Side-chain swaps at an antibody interface with a DUF4367 protein

The starting design is an antibody Fv that sits against a DUF4367 domain-containing protein from Bacillota, with CDR-H3 at the centre of the interface. All structures and outcomes here are computed predictions, not measurements. Numbering is sequential along each chain and follows no antibody scheme.

Target: MNIKNISYPTPLDIVTDIENDNIDVCVELENGFSMTLVVTTPKNLLWYMNKENREYIEAGSVDIIVKSLTEDNIRMAIETYTENNAYWLKLYYVAGLGEGIFPIEQLDKIIQESLDLD

Starting design: VH: QVQLQQSGPRLVRPSQTLSLTCAISGDSIDDPSLAWSWIRQSPSRGLEWLGRTYYNEKWFDDYAVSVKSRITVNPDTSRNQFTLQLNSVTPEDTALYYCARGDNFRLERRRYFEYWGQGTLVTVSS VL: QSALTQPASVSGSPGQSITISCTGTSSDVVNLDYLSWYQQHPDKAPKVLLYEVSKRPSGVSSRFSGSKSGNTASLTISGLQAEDQADYHCSSLASNGRWVFGGGTKLTVL

Folding the sequences together gives this model.
């Protein structure tokens, strides 16, 4: 799966500390699929946790972590997510459709069937 | 408790400058996780975002293309308020003006305006 | 005109479900990941109902739900009540970092 375009709703030229910020990045794939990703840095995650008095951040709160917010780092990270026919991007897209396609009762059933095997 | 209190003249003559103030209580205007916007509403245009100011180690502003040549949004940290200045107004600038607080920090992806001022109806007429 | 298109009006009877659509019509709105919905009663400021398509802020009734498909987002109001009569606005962050609003939808509760 090839990247058609990467756009920056948060323009990179307004980021004053590329090691301590988070931005939105929109990725478009050649098939017309697109998704907006939150890209952050380790320093910004710590800054955020201290500001909000939190001891953890849920995995779903951040899509990509880079050492610094450069176009090269962001592109390389996004390219990792396009591996295996963009499996992870597609999974995140489906999970973001409102009501979700994973009703809780169906998820519980799938999990239980998995546990019953073997 | 966060509150946004608007003030300013309700009648402005054409070609003059429209000036409104939004006083903030319950938040600090220089909180880097927040952004401070002006939004207006008219029957012909509906809701229209005009611009914002926010602090991230320095002050930044962004303006809608439709008004970029005429608008300034200024923060005032000493009074914890921000102002809208819209130059060279015409009757088409007659609208209900709101200030609003958005977020500038995206980790929780709260991309909306949670707090709004009470609204100021500004009429541009001679 | 607007980068987000809404129907001008919708109506429904108490107890029914209704849906209001919001469609991206400009290359400036690449996707609807940051689509929000606001309710506005007469003489009041808008109040956020949903953000990021389907997420509800604290204090918003579960009767309000959201979804998207392709380039169209939907607000669904179930168990329609008289106090739901209001204007409804969608908004999104555009690809250039600027906010856009739909034209608004007047909901009449019959």
């Amino acid at each position: 799966m090839n990247i058609k375009n990467i756009s920056y709703p948060t323009p990179l030229d307004i980021v004053t500390d590329i090691e301590n910020d988070n931005i939105d990045v929109c990725v478009e794939l050649e098939n017309g699929f697109s998704m907006t990703l939150v890209v952050t840095t380790p320093k910004n995650l710590l800054w955020y946790m201290n500001k909000e008095n939190r001891e953890y951040i849920e995995a779903g709160s951040v899509d990509i972590i880079v050492k610094s917010l450069t176009e090269d780092n962001i592109r390389m990270a996004i390219e990792t997510y396009t591996e295996n026919n963009a499996y992870w991007l597609k999974l995140y897209y489906v999970a973001g459709l409102g009501e979700g396609i994973f009703p809780i009762e169906q998820l519980d059933k799938i999990i239980q069937e998995s546990l019953d095997l073997d | 408790q966060v509150q946004l209190q608007q003030s300013g003249p309700r009648l402005v003559r054409p070609s003059q400058t429209l000036s409104l103030t939004c006083a903030i209580s319950g938040d600090s205007i220089d909180d880097p996780s927040l952004a401070w916007s002006w939004i207006r509403q008219s029957p012909s245009r509906g809701l229209e975002w005009l611009g914002r100011t926010y602090y991230n180690e320095k002050w930044f502003d962004d303006y809608a293309v439709s008004v970029k040549s005429r608008i300034t949004v200024n923060p005032d940290t000493s009074r914890n308020q921000f102002t809208l200045q819209l130059n060279s107004v015409t009757p088409e600038d007659t609208a209900l003006y709101y200030c609003a607080r958005g977020d500038n920090f995206r980790l929780e992806r709260r991309r909306y305006f949670e707090y709004w001022g009470q609204g100021t109806l500004v009429t541009v007429s001679s | 005109q607007s980068a987000l298109t809404q129907p001008a009006s919708v109506s429904g009877s108490p107890g029914q479900s209704i849906t209001i659509s919001c469609t991206g019509t400009s290359s400036d709105v690449v996707n609807l990941d940051y689509l929000s919905w606001y309710q506005q009663h007469p003489d009041k400021a808008p109040k956020v109902l949903l953000y990021e398509v389907s997420k509800r802020p604290s204090g918003v009734s579960s009767r309000f739900s959201g979804s998207k498909s392709g380039n169209t987002a939907s607000l669904t109001i179930s168990g329609l009540q008289a106090e739901d009569q209001a204007d409804y606005h969608c908004s999104s962050l555009a690809s250039n970092g600027r906010w856009v609003f739909g034209g608004g939808t007047k909901l009449t509760v019959l």

In CDR-H3, heavy-chain R106 and R111 form salt bridges with target D24, heavy-chain R109 pairs with target D63, and heavy-chain F105 and L107 lie against the helix bearing target W47 and Y48. CDR-H1 meets the same helix, CDR-H2 reaches target I14, T16 and D21, and CDR-L1 covers the strands around target D24 and T36. Each variant is built on the running best, initially this design.

The variant combining heavy-chain E108R with light-chain V30G/L93Y is predicted to bind less tightly than the running best. Heavy-chain E108 hydrogen-bonds to target Y48 and pairs with target R54, which an arginine might repel. Light-chain V30 rests on target C26 and E28 with a side chain that glycine lacks, while light-chain L93 only grazes the target. The variant has no reliable pose, so the cause remains uncertain.

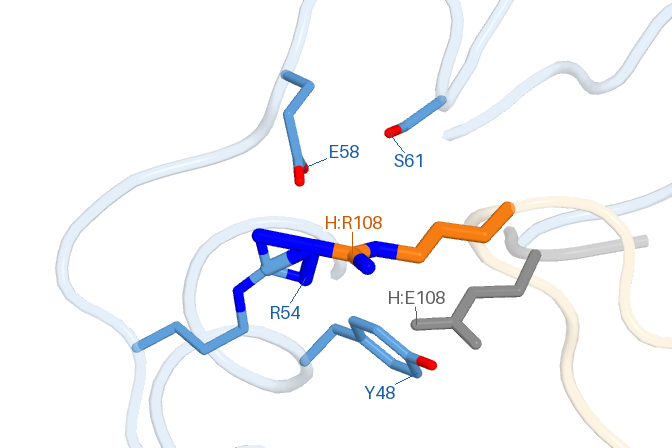
Heavy-chain E108R near target Y48 and R54, with the old side chain gray, the new one orange and target residues blue. Only one of the repeated predictions is pictured each time, with dashes for its possible hydrogen bonds; a bond that most other predictions lack is treated as absent in the text.

The mutant with heavy-chain R106I and light-chain A94I looks like a step backward in the prediction. Isoleucine cannot reproduce the arginine's salt bridge to target D24, and the light-chain swap adds bulk where alanine just brushes target P9. Neither new side chain can be placed with confidence.

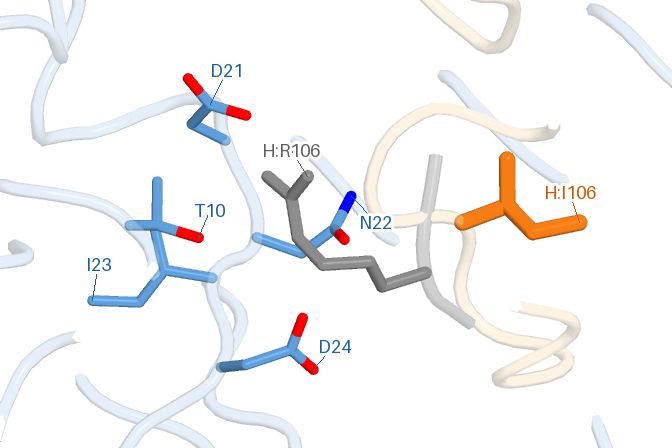
Heavy-chain R106I beside target N22, I23 and D24.

In comparison to the running best, the binder carrying heavy-chain R106P and light-chain L35V shows a predicted loss of affinity. Proline removes the charge facing target D24 and restricts the backbone. Light-chain L35 has no stable target contact, so any effect there may be indirect. The pose is uncertain, and the two swaps cannot be separated.

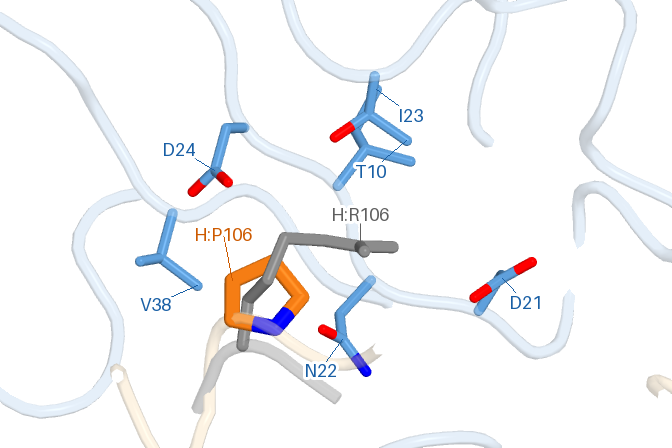
Heavy-chain R106P among target N22, I23, D24 and V38.

With heavy-chain N56M and light-chain G97H, the modelled grip on the target neither tightens nor loosens appreciably. Methionine gives up a hydrogen bond to target D21. Histidine trades glycine's backbone bond with target P9 for packing along target P9, T10 and P11 and a hydrogen bond to T10. Heavy-chain F105 meanwhile leaves target N22, W47 and Y48 for T10. Gains and losses plausibly cancel, and neither swap is kept.

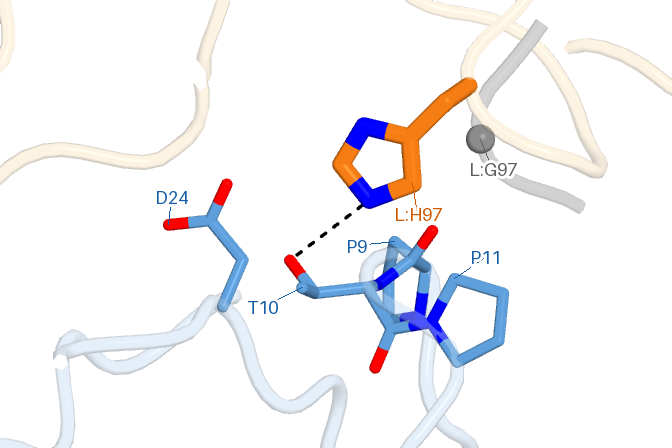
Light-chain G97H beside target P9, T10 and P11.

Predicted binding under heavy-chain R106K and light-chain V30I/N31S is impaired. Lysine keeps the charge facing target D24 but lacks arginine's broad hydrogen-bonding group. Isoleucine enlarges the side chain against target C26 and E28, and serine may be too short for asparagine's bonds to target S34 and T36. No dependable pose is available to test these inferences.

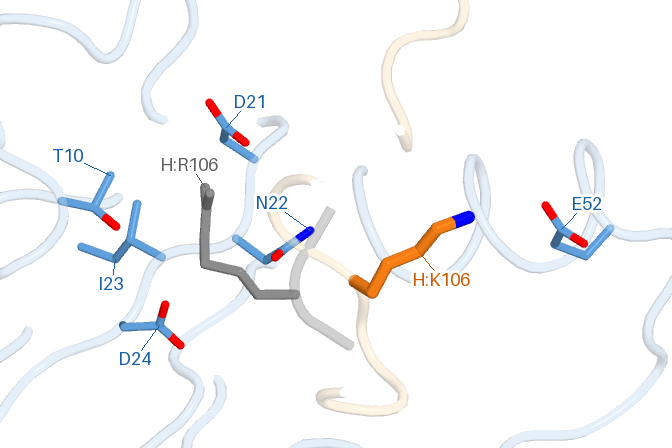
Heavy-chain R106K near target D21, N22 and D24.

It seems that heavy-chain R109E and light-chain D33S, placed in the running best, are unfavorable to modelled binding. The arginine lies on target V38 and pairs with target D63, so glutamate would set one acid against another. The light-chain aspartate hydrogen-bonds to both backbone and side chain of target T36. Repulsion is a reasonable suspicion, although the new contacts are unresolved.

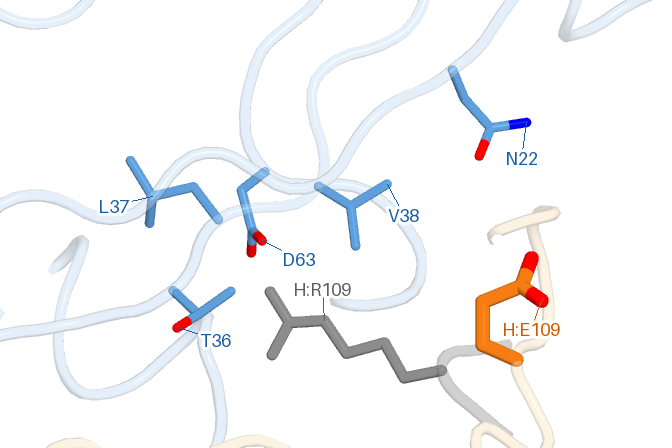
Heavy-chain R109E near target V38 and D63.

The complex with the heavy-chain F60I/R106E/R109S variant is expected to hold less tightly than the running best. The swaps remove an aromatic ring from target I14 and T16, reverse a charge facing target D24 and take away the partner of target D63. No trustworthy pose emerges, but a less positive loop probably suits this acidic surface poorly.

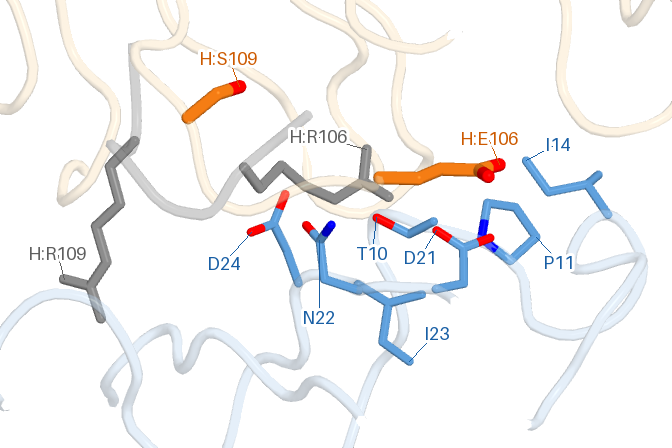
Heavy-chain R106E/R109S, laid onto the earlier design's pose, near target D21, N22 and D24.

The heavy-chain P32L/S33T mutant looks like an improvement in the prediction. Leucine rests on target W47, as proline does. Serine only skims target K51, whereas threonine, with its extra methyl group, packs against both target W47 and K51. Fuller coverage of this helix may outweigh a hydrogen bond lost between light-chain D33 and target T36. Both swaps enter the running best.

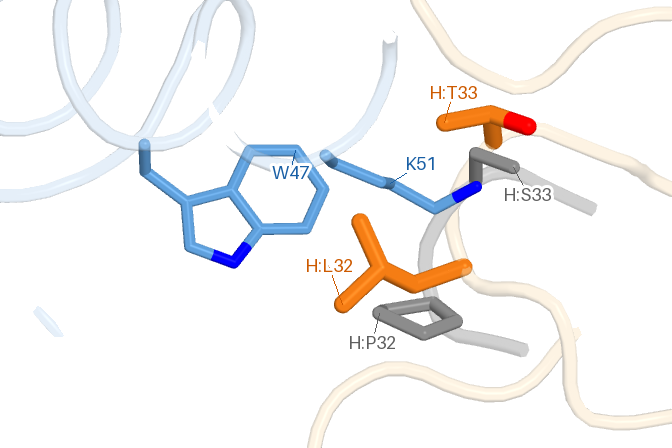
Heavy-chain P32L/S33T beside target W47 and K51.

Compared with the running best, the binder carrying light-chain Y34Q/L93R shows a large loss of predicted affinity. The tyrosine hydrogen-bonds to target D24 and lays its ring against target D24 and T36, a combination glutamine is unlikely to match. Arginine replaces a leucine that scarcely reaches target D24. Without a credible pose, either swap could be responsible.

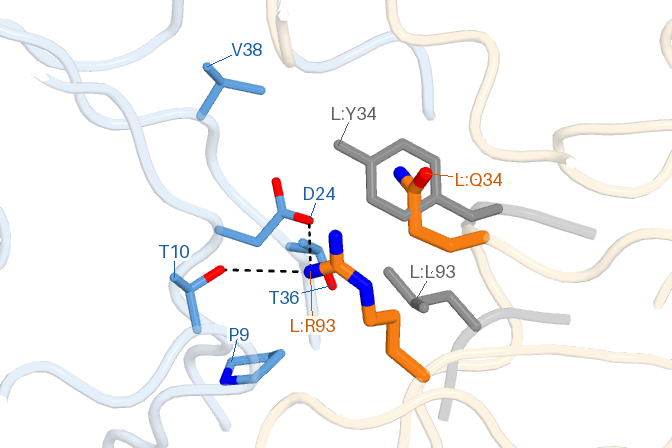
Light-chain Y34Q/L93R near target P9, D24 and T36.

The computed grip of the heavy-chain N56K/F105N variant tightens. Lysine turns a hydrogen bond with target D21 into a salt bridge. The new asparagine hydrogen-bonds to target N22, where phenylalanine only packs, and also touches target Y48. Nearby, heavy-chain R106 gains hydrogen bonds to target N22, although some packing on target T16, V38 and V62 is lost. Better polar pairing may explain the gain, and both swaps are carried forward.

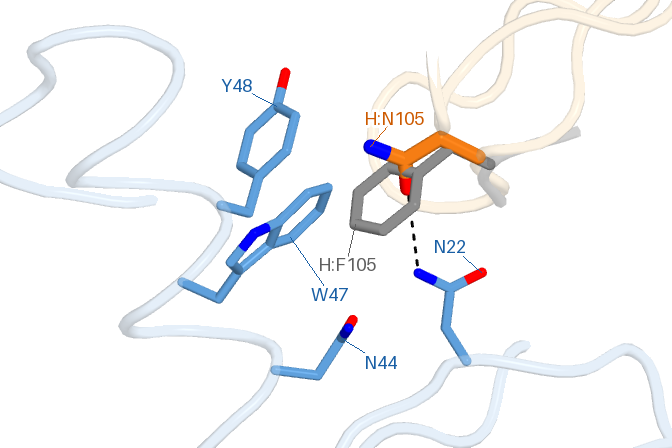
Heavy-chain F105N among target N22, N44, W47 and Y48.

Modelled binding under heavy-chain E57S/R106H and light-chain N31I is severely impaired. Serine preserves the hydrogen bond to target T16. Histidine still contacts target N22, I23 and D24, but loses arginine's salt bridge and its reach to target T10 and V38. Isoleucine abandons the light-chain hydrogen bonds to target S34 and T36 for packing on target P9 and C26. Either of these last two swaps could account for the drop.

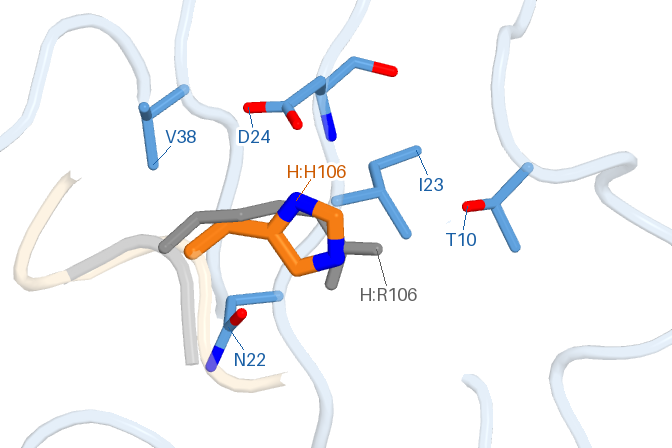
Heavy-chain R106H among target T10, N22, D24 and V38.

It seems that heavy-chain R106I/R109S is strongly unfavorable to predicted binding. Isoleucine leaves target D24 and lies against target N22, V38, Y48 and V62, while serine keeps neither the salt bridge to target D63 nor the contact with target S61. The binder shifts, gaining contacts at target Y48 and E52, which suggests that losing both charges together unseats the loop.

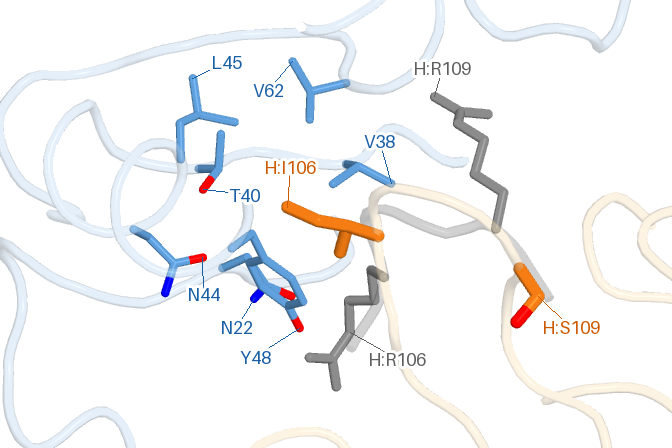
Heavy-chain R106I/R109S near target N22, V38, Y48 and V62.

The variant with heavy-chain K56N and light-chain S54R is predicted to bind less tightly than the running best. The restored asparagine hardly reaches target D21, and heavy-chain N105 loses its hydrogen bond to target N22. Light-chain position 54 only grazes target E99 with either side chain, so the missing lysine salt bridge is the likelier cause.

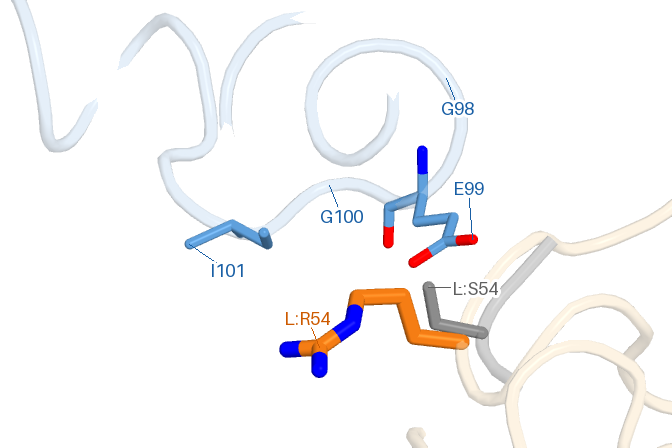
Light-chain S54R near target G98, E99 and G100.

Honestly, the heavy-chain E57K/R111E mutant looks like a large step backward in the prediction. Heavy-chain E57 hydrogen-bonds to target T16 but sits near the like charge of target D17, so lysine could in principle help. Glutamate at heavy-chain position 111, however, replaces a salt bridge to target D24 with potential repulsion. That reversal is the more plausible cause, though no secure pose confirms it.

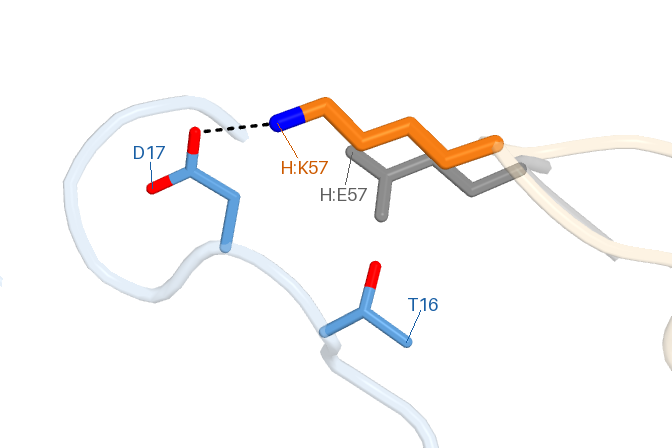
Heavy-chain E57K beside target T16 and D17.

In comparison to the running best, the binder carrying heavy-chain N105F/R106P and light-chain D33T shows a predicted gain in affinity. Phenylalanine exchanges a hydrogen bond for packing across target N22, W47 and Y48. Proline loses arginine's polar bonds but still fits against target N22, I23, D24 and V38, while heavy-chain L107 gains a backbone hydrogen bond to target N22. The light-chain threonine keeps the bond to the backbone of target T36 and adds packing there. Arginine is therefore dispensable at heavy-chain position 106 in this setting, and the earlier proline result may reflect its companion swap or background. All three swaps are kept, with none singled out for credit.

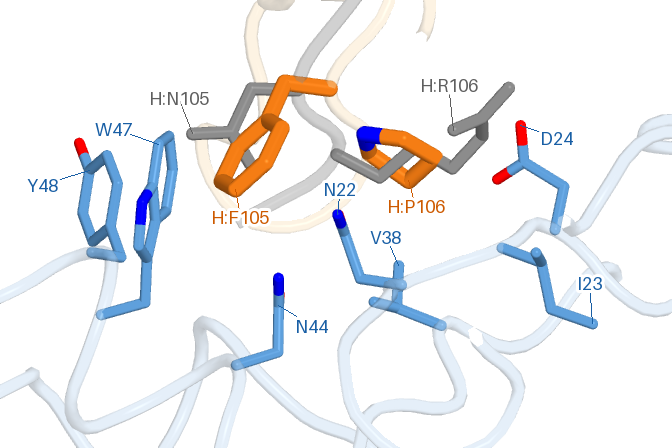
Heavy-chain N105F/R106P among target N22, D24, V38, W47 and Y48.

With heavy-chain P106H and light-chain L93R, the modelled grip loosens sharply. Histidine leaves the proline's site for target Y48, and heavy-chain F105 loses its packing on target N22, W47 and Y48. The light-chain arginine forms a salt bridge with target D24, which leucine merely brushes, and CDR-H1 gains contacts at target W47 and K51. These apparently cannot repay the rearrangement of CDR-H3, and the swaps are dropped.

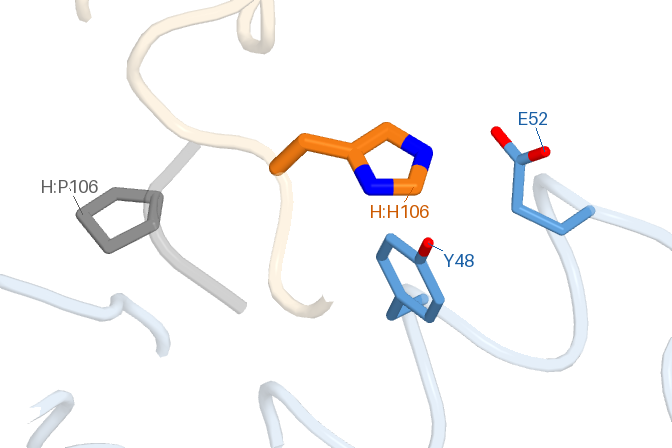
Heavy-chain P106H near target Y48 and E52, with the old binder laid onto the new pose.

The best design overall carries heavy-chain P32L/S33T/N56K/R106P and light-chain D33T, with heavy-chain F105 as at the start. It is predicted to bind far better than the starting design, and its interface is modelled with confidence.

Final design: VH: QVQLQQSGPRLVRPSQTLSLTCAISGDSIDDLTLAWSWIRQSPSRGLEWLGRTYYKEKWFDDYAVSVKSRITVNPDTSRNQFTLQLNSVTPEDTALYYCARGDNFPLERRRYFEYWGQGTLVTVSS VL: QSALTQPASVSGSPGQSITISCTGTSSDVVNLTYLSWYQQHPDKAPKVLLYEVSKRPSGVSSRFSGSKSGNTASLTISGLQAEDQADYHCSSLASNGRWVFGGGTKLTVL

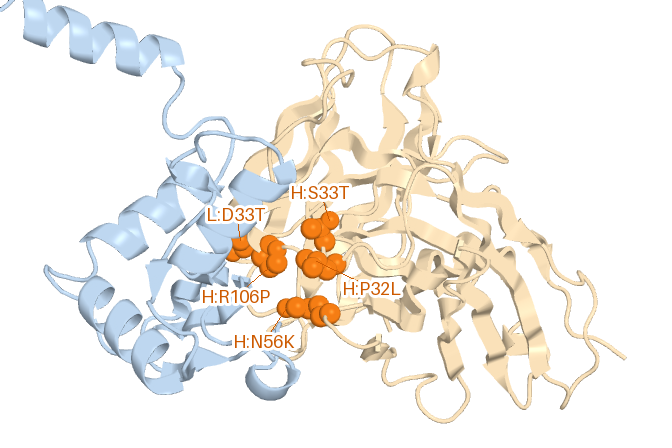
The final complex, with the target pale blue, the binder pale orange and side chains that differ from the start as orange spheres.

The predictions favor a binder that meets this target's acids with positive side chains: heavy-chain K56 at target D21, heavy-chain R109 at target D63 and heavy-chain R111 at target D24. They also favor nonpolar cover for the helix around target W47 and Y48, supplied by heavy-chain L32, F105 and L107, with heavy-chain E108 hydrogen-bonding to target Y48. Heavy-chain position 106 needs to fit against target N22, I23 and D24, as arginine or, in a suitable background, proline. Along the target's strands, the preference is for side chains that both hydrogen-bond and pack, as light-chain N31, T33 and Y34 do around target S34, T36 and D24.

Because the swaps come in groups, the cautions are inferences. The predictions disfavor acidic replacements for the CDR-H3 arginines, serine at heavy-chain position 109, and histidine, isoleucine or lysine at heavy-chain position 106. They likewise disfavor removing light-chain N31 or Y34 and enlarging light-chain L93, even where the larger residue adds a salt bridge.